# Nanobody design against bacterial holo-[acyl-carrier-protein] synthase

The target is bacterial holo-[acyl-carrier-protein] synthase: MIAGIGTDIVEVDRVASKLQKGDDFLKHVFSEEEIAYCSRQKNPAIHYAARWAVKEAYLKAAGVDFIGNHKLSCIGIKNELNGKPFIVLSGREADLFEQRQYKCIHVSISHTTQYAVAYVVIESER

The starting nanobody, numbered sequentially along its chain: QVQLQESGGGLVQPGGSLRLSCAASGDTSRIYFMGWYRQSPGKQRELVATIFRDGETDHVYSVKGRFTISRENAKNAWYLQMNSLKPEDTGVYYCHAFLPGFDMSWGQGTQVTVSS

Predicted starting complex, target first:
Amino acid sequence: MIAGIGTDIVEVDRVASKLQKGDDFLKHVFSEEEIAYCSRQKNPAIHYAARWAVKEAYLKAAGVDFIGNHKLSCIGIKNELNGKPFIVLSGREADLFEQRQYKCIHVSISHTTQYAVAYVVIESER
Amino acid sequence: QVQLQESGGGLVQPGGSLRLSCAASGDTSRIYFMGWYRQSPGKQRELVATIFRDGETDHVYSVKGRFTISRENAKNAWYLQMNSLKPEDTGVYYCHAFLPGFDMSWGQGTQVTVSS
């Protein structure tokens, strides 16, 4: 059964304008693995924007009342060998997911040079 | 929208203390985390400390043990307690909030001067 659906779209330029050399706030939004992956890409801002859109889409799908209660860096994304993205929850976010008896998370990501969009669907037990 | 107002800056002698305050208004339920930045003369703005709603904090190495960030949710306010101040702590201190849409809100800044 679908427990929630969320989507988010973000301007790549907005993310790019806030990415600065030595910007310490990134570690509060992105995991070390995400930072390493995005920073190695040809257009890092596109990849940061995509991961940001996933985090916001996930929170919308989960129906959170107060977004400040969530750890953004614990809502991550990885790729299967075939390139398919999937959400990986860690720490507090994994605990909350289990407490809500959610079953699995589906994610789809698309982007242009100007925008990144993410769609998230959460399934639950009956 | 979130609006931020700093207060508590001033002139203090080396080794002294100040407490900075940041008051937030607007939809503060939409704040992911809050913090303090500072800008010393001739330098770029730098992060000083961050606080999350669950009370977890992070401080840059140069201020660990001397500065403490804290918050008071009932007043939509957070604070920077600054002890053992040094001349190199002189600068404009800005309150900061990270928001949805990969956006940020900033206060106008409060001057801290550490001098004999």
């Amino acid at each position: 059964m679908i427990a929630g659906i969320g989507t988010d779209i973000v301007e790549v330029d907005r993310v790019a304008s806030k990415l600065q050399k030595g910007d310490d706030f990134l570690k509060h939004v992105f995991s070390e693995e995400e930072i390493a992956y995005c920073s190695r890409q040809k257009n890092p801002a596109i990849h940061y924007a995509a991961r940001w859109a996933v985090k916001e889409a996930y929170l919308k799908a989960a129906g959170v009342d107060f977004i400040g209660n969530h750890k953004l860096s614990c809502i991550g994304i990885k790729n299967e060998l075939n390139g398919k993205p999937f959400i990986v929850l860690s720490g507090r976010e994994a605990d909350l997911f289990e407490q809500r008896q959610y079953k699995c998370i589906h994610v789809s990501i698309s982007h242009t040079t100007q925008y990144a969009v993410a769609y998230v669907v959460i399934e639950s037990e009956r | 929208q979130v609006q931020l107002q700093e207060s508590g800056g001033g002139l203090v002698q080396p080794g002294g203390s100040l407490r900075l305050s940041c008051a937030a208004s607007g939809d503060t339920s939409r704040i992911y985390f809050m913090g303090w930045y500072r800008q010393s003369p001739g330098k770029q703005r730098e992060l000083v400390a961050t606080i999350f709603r669950d009370g977890e904090t992070d401080h840059v190495y140069s201020v660990k043990g001397r500065f403490t960030i804290s918050r008071e949710n009932a007043k939509n306010a957070w604070y920077l307690q600054m002890n053992s101040l040094k001349p190199e702590d002189t600068g404009v201190y800005y309150c900061h909030a990270f928001l949805p849409g990969f956006d940020m809100s900033w206060g106008q800044g409060t001057q801290v001067t550490v001098s004999s």

All structures and binding effects here come from computational prediction, not laboratory measurement.

## The CDR loops near target F66 and E56

Binder R53, in CDR2, lies against target F66 and G68, while the backbone of binder G101, in CDR3, hydrogen-bonds to target R14 and E56. Is it true that R53Y + G101P would leave binding unaffected?

No, predicted binding drops sharply, and the starting design remains the reference, the best so far. The candidate has no reliable docked position. Proline stiffens the backbone and lacks an amide hydrogen, so it may disrupt those bonds, though either mutation could be responsible.

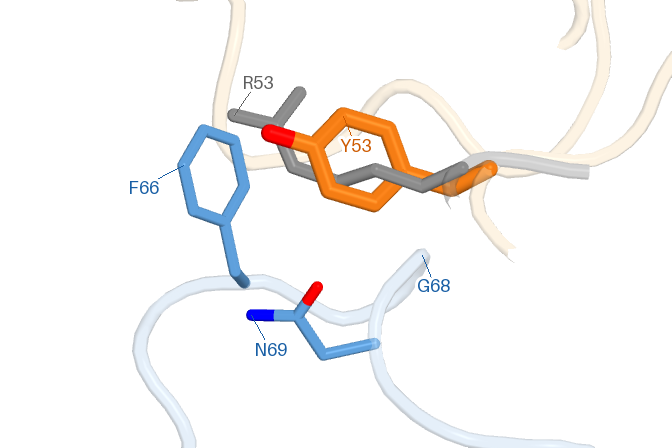
R53Y near target F66, G68 and N69, with the old side chain gray, the new one orange and target residues blue. The close-ups each come from a single predicted structure, whose polar contacts are dashed; the text goes by what most predictions agree on, which may be fewer bonds.

In CDR1, binder R30 grazes target F66 and I67, and binder I31 just reaches I67. What does R30G + I31D do to affinity?

It greatly reduces predicted affinity, leaving no dependable pose. Such faint contacts hardly explain the loss. Glycine may loosen the loop, or aspartate may sit poorly beside nonpolar residues.

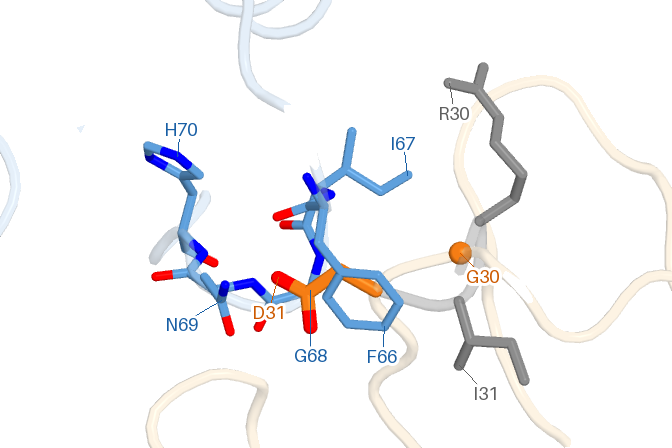
R30G + I31D laid onto the reference pose, near target F66, I67 and G68.

## The CDR3 tip and its CDR2 neighbours

Binder F102, in CDR3, nestles among target V15, K18, F25, F30 and W52, while binder R53 covers target F66 and G68. How does R53I + F102I bind compared with the reference?

It is predicted to bind more weakly. Binder I102 keeps target V15, K18 and W52 but misses F25 and F30, and binder I53 trades target F66 for N69. Binder F98 also loses target L72. New hydrogen bonds from binder S29, I31 and D58 apparently cannot offset the lost packing, which is largely aromatic.

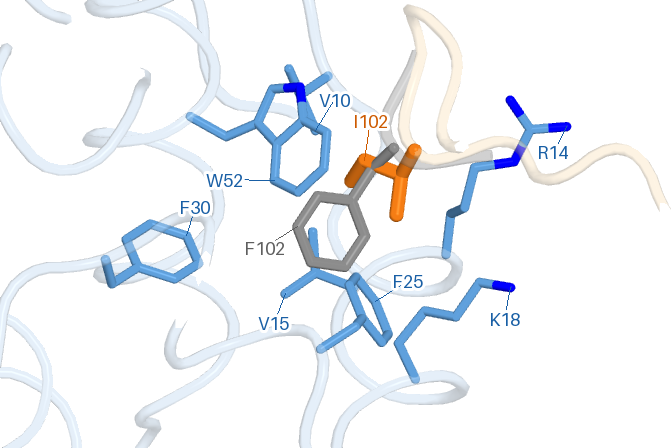
F102I among target V15, K18, F25, F30 and W52.

What outcome should we expect for complex formation if F102L alone replaces the binder's ring in that same pocket?

Complex formation is predicted to be strongly disfavoured, with no convincing pose. Leucine is hydrophobic too, so the pocket probably needs the size and flat shape of phenylalanine. The contacts do not explain why the isoleucine candidate fared less badly.

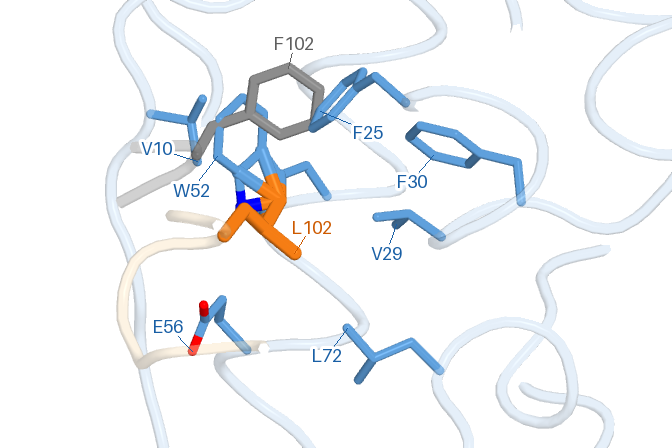
F102L near target F25, V29, F30 and W52.

Binder E56, in CDR2, forms a salt bridge with target K71, and binder G101 bonds through its backbone to target R14 and E56. What is the net effect of E56K + G101D?

A large net loss in predicted binding. Binder K56 rests against target R92, and binder D101 pairs with target R14. The nanobody shifts: its R45 gains a salt bridge to target D24 and its R53 a backbone bond to target G68, but its Y32 loses target W52 and L72, and its F33 loses target V29. The new polar contacts seem a poor exchange for hydrophobic packing and the K71 bridge.

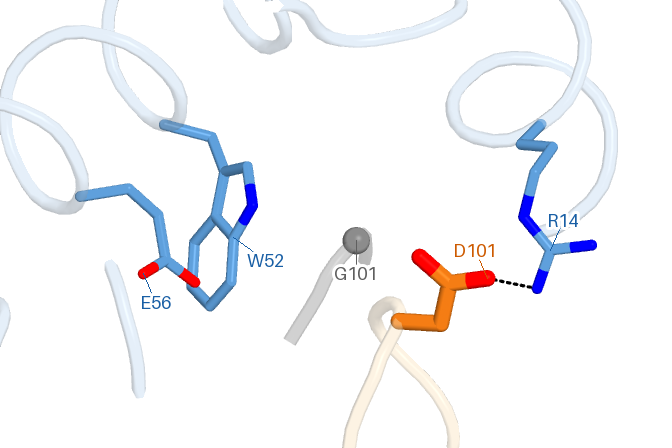
G101D beside target R14, W52 and E56.

Binder I31 only brushes target I67, whereas binder G101 makes backbone bonds to target R14 and E56. Would I31Y + G101P leave binding unaffected?

No, predicted binding falls steeply, and no trustworthy pose emerges. Both proline candidates behave this way, which casts suspicion on G101P without isolating it.

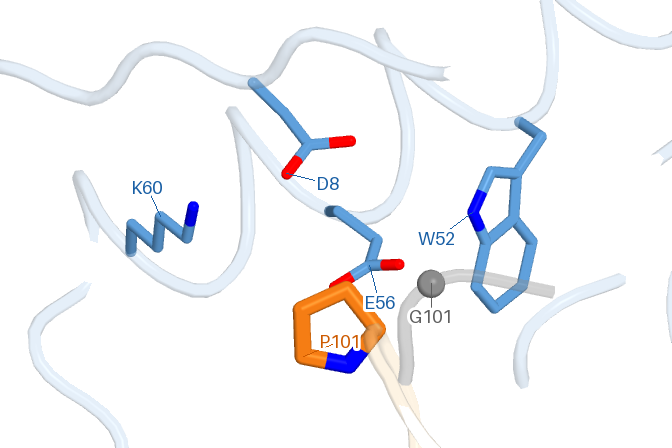
G101P laid onto the reference pose, near target W52, E56 and K60.

What does R53A do to affinity, given that the binder's arginine rests on target F66 and G68?

It lowers predicted affinity. Alanine retains target G68 but cannot reach F66, and binder M104 loses target K18. Arginine's long side chain probably supplies useful packing against the F66 ring, a contact that isoleucine also missed.

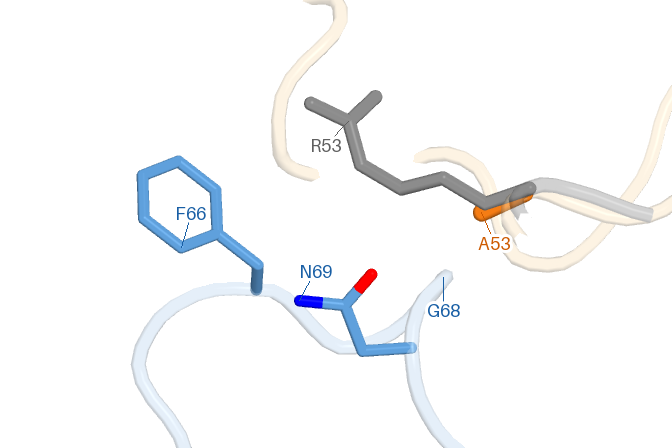
R53A beside target F66, G68 and N69.

Binder G101 holds its backbone close to target R14 and E56. How does G101K compare with the reference?

It is predicted to bind far more weakly and finds no reliable pose. Although lysine could in principle pair with target E56, it would also approach the positive R14. Since candidates carrying proline, aspartate and lysine all fare badly, this turn probably needs glycine's small size or backbone freedom.

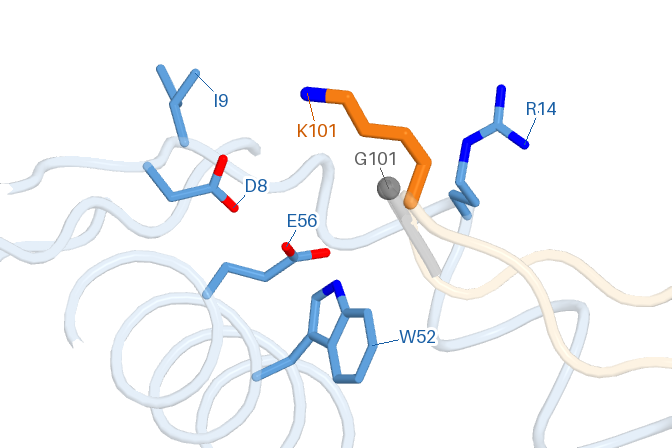
G101K near target R14, W52 and E56.

## The surface around target D24, F25 and H28

Binder D58, in CDR2, forms a salt bridge with target K27 and leans on H28, while binder R30 skims target F66 and I67. What should R30S + D58W do to complex formation?

Complex formation is predicted to be strongly favoured, and this candidate becomes the reference. Binder S30 makes no lasting contact. Binder W58 gives up the salt bridge but lies against target D24 and H28, and the binder's framework L47 gains target F25. The broad ring plausibly covers this surface better than aspartate, although the two mutations are not separated here.

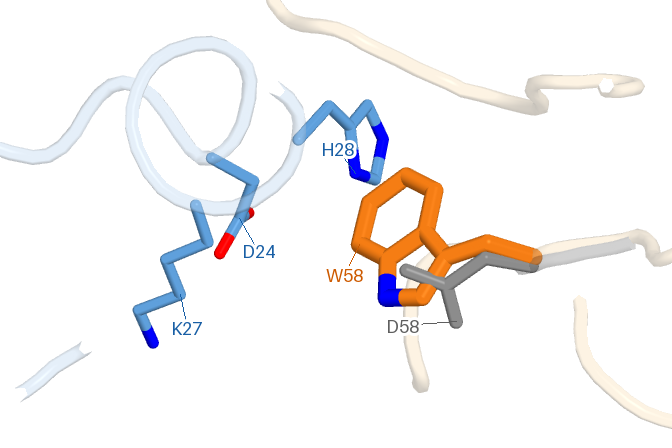
D58W beside target D24, K27 and H28.

In CDR3, binder F98 contacts target F25, V29, W52 and L72, and binder F102 fills the pocket between target V15, K18, F25, F30 and W52. What is the net effect of F98Y + F102M?

A heavy loss in predicted binding, with no credible pose. Tyrosine may push a hydroxyl into nonpolar surroundings, and flexible methionine may be a poor substitute for a ring. Either could account for it.

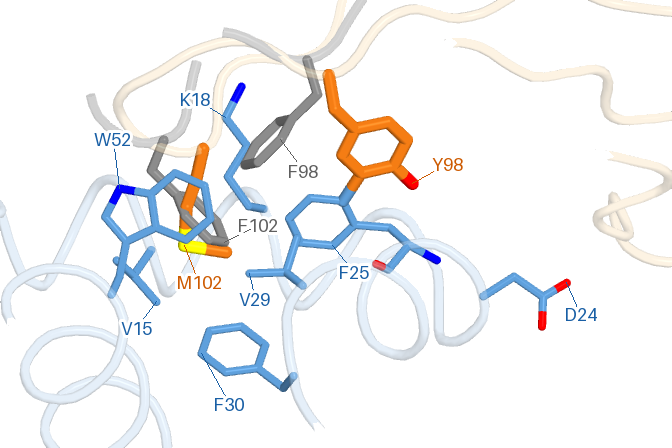
F98Y + F102M near target V15, F25, V29, F30 and W52.

Binder W58 now covers target D24 and H28. Is it true that W58E would make no difference?

No, predicted binding drops a long way. Binder E58 forms a salt bridge with target K71, binder D103 gains one with target K18, and binder L47 makes a backbone bond to target D24. However, binder F33 and L47 both lose target F25. This single mutation supports the inference that position 58 benefits more from aromatic packing than from an acidic side chain.

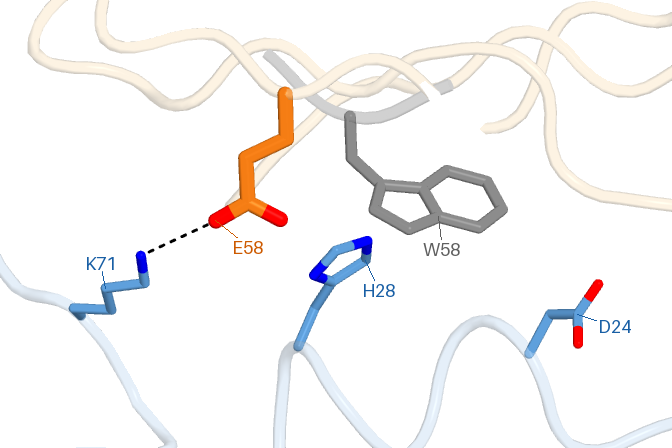
W58E near target D24, H28 and K71.

Binder F98 and F102 flank target F25 and W52, with the former also touching target L72 and the latter target F30. What does F98L + F102Y do to affinity?

Predicted affinity is much reduced, and the pose becomes uncertain. Leucine may underfill one site, while tyrosine's hydroxyl may crowd the other. Their separate effects are unknown.

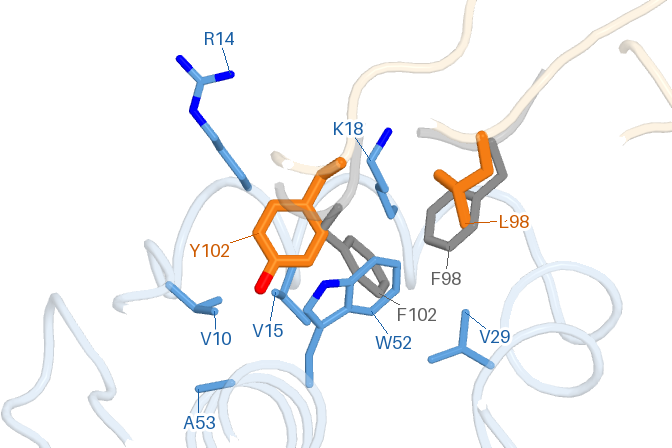
F98L + F102Y near target V15, K18, V29 and W52.

## The loop edges and neighbouring aromatics

Binder S30 has no persistent target contact, and binder D103, in CDR3, now only grazes target R14 and K18. How does S30R + D103S bind by comparison?

It is predicted to bind about as well as the reference, which is retained. Binder R30 makes no stable contact, S103 remains marginal, and binder Y32 picks up target I67. Both mutated positions seem peripheral, which suggests that D58W supplied most of the earlier gain.

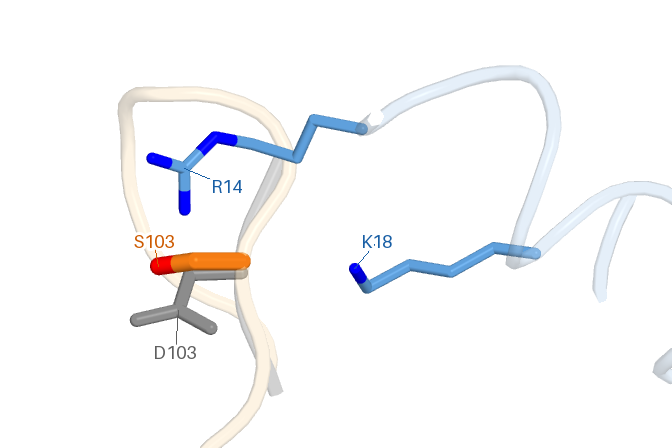
D103S beside target R14 and K18.

With binder S30 largely clear of the target and binder F98 set against target F25, V29, W52 and L72, what should we expect from S30W + F98Y?

Complex formation is predicted to be heavily disfavoured, without a dependable pose. F98Y has now appeared in two such candidates, consistent with a poorly tolerated hydroxyl, though the bulky tryptophan could also interfere.

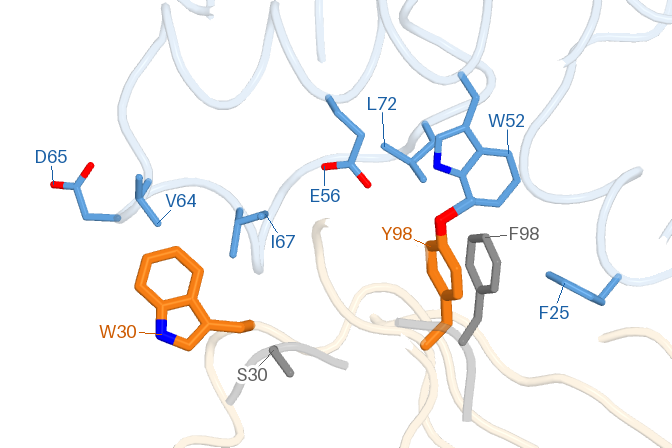
S30W + F98Y near target F25, W52, I67 and L72.

Binder F52, in CDR2, rests on target H28. What is the net effect of F52W?

A net gain in predicted binding, making this the new reference. Binder W52 keeps target H28 and also reaches K71. Binder I31 gains a backbone bond to target G68, binder Y32 meets target I67, and binder R53 hydrogen-bonds to target N69. The larger ring probably bridges the two sites and helps the neighbouring loops settle.

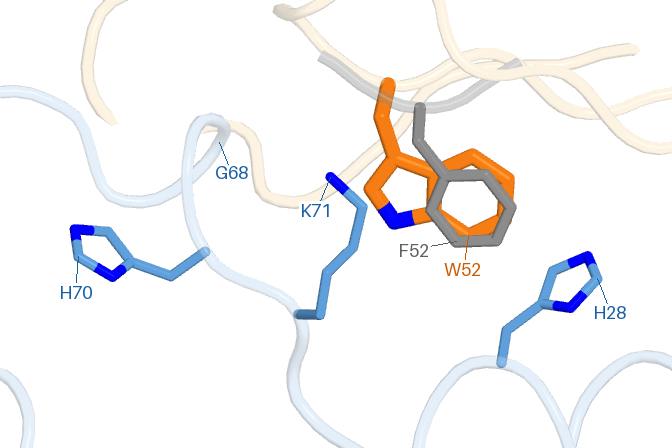
F52W near target H28, G68 and K71.

## What this target wants

The best design carries R30S + D58W + F52W, and its confidently modelled complex is predicted to bind far better than the start: QVQLQESGGGLVQPGGSLRLSCAASGDTSSIYFMGWYRQSPGKQRELVATIWRDGETWHVYSVKGRFTISRENAKNAWYLQMNSLKPEDTGVYYCHAFLPGFDMSWGQGTQVTVSS

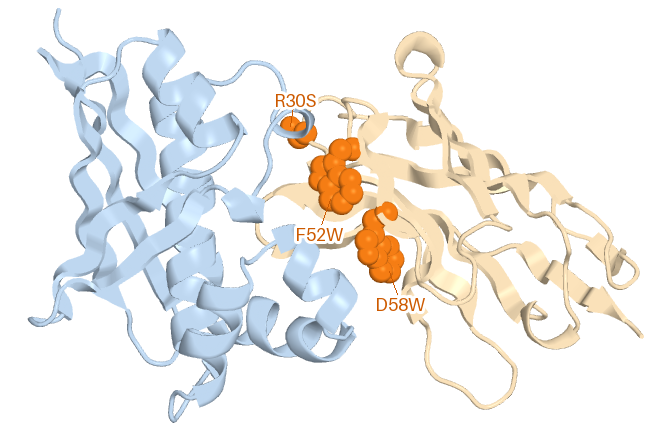
The final complex, with target pale blue, binder pale orange and side chains differing from the start as orange spheres.

The predictions favour phenylalanine at binder positions 98 and 102, filling the hydrophobic surface around target F25 and W52, with glycine at 101. Binder Y32, F33, L47 and M104 extend that packing, though none is varied here.

In CDR2, they favour tryptophans at 52 and 58 against target H28, and a long arginine at 53 reaching target F66. Binder D54 and E56 supply salt bridges to target K71, with D54 also reaching R92. Binder positions 30 and 103 appear more forgiving, at least for the modest exchanges seen in S30R + D103S.

The predictions discourage replacing G101, swapping either CDR3 phenylalanine for tyrosine or an aliphatic residue, and giving up aromatic packing for extra salt bridges.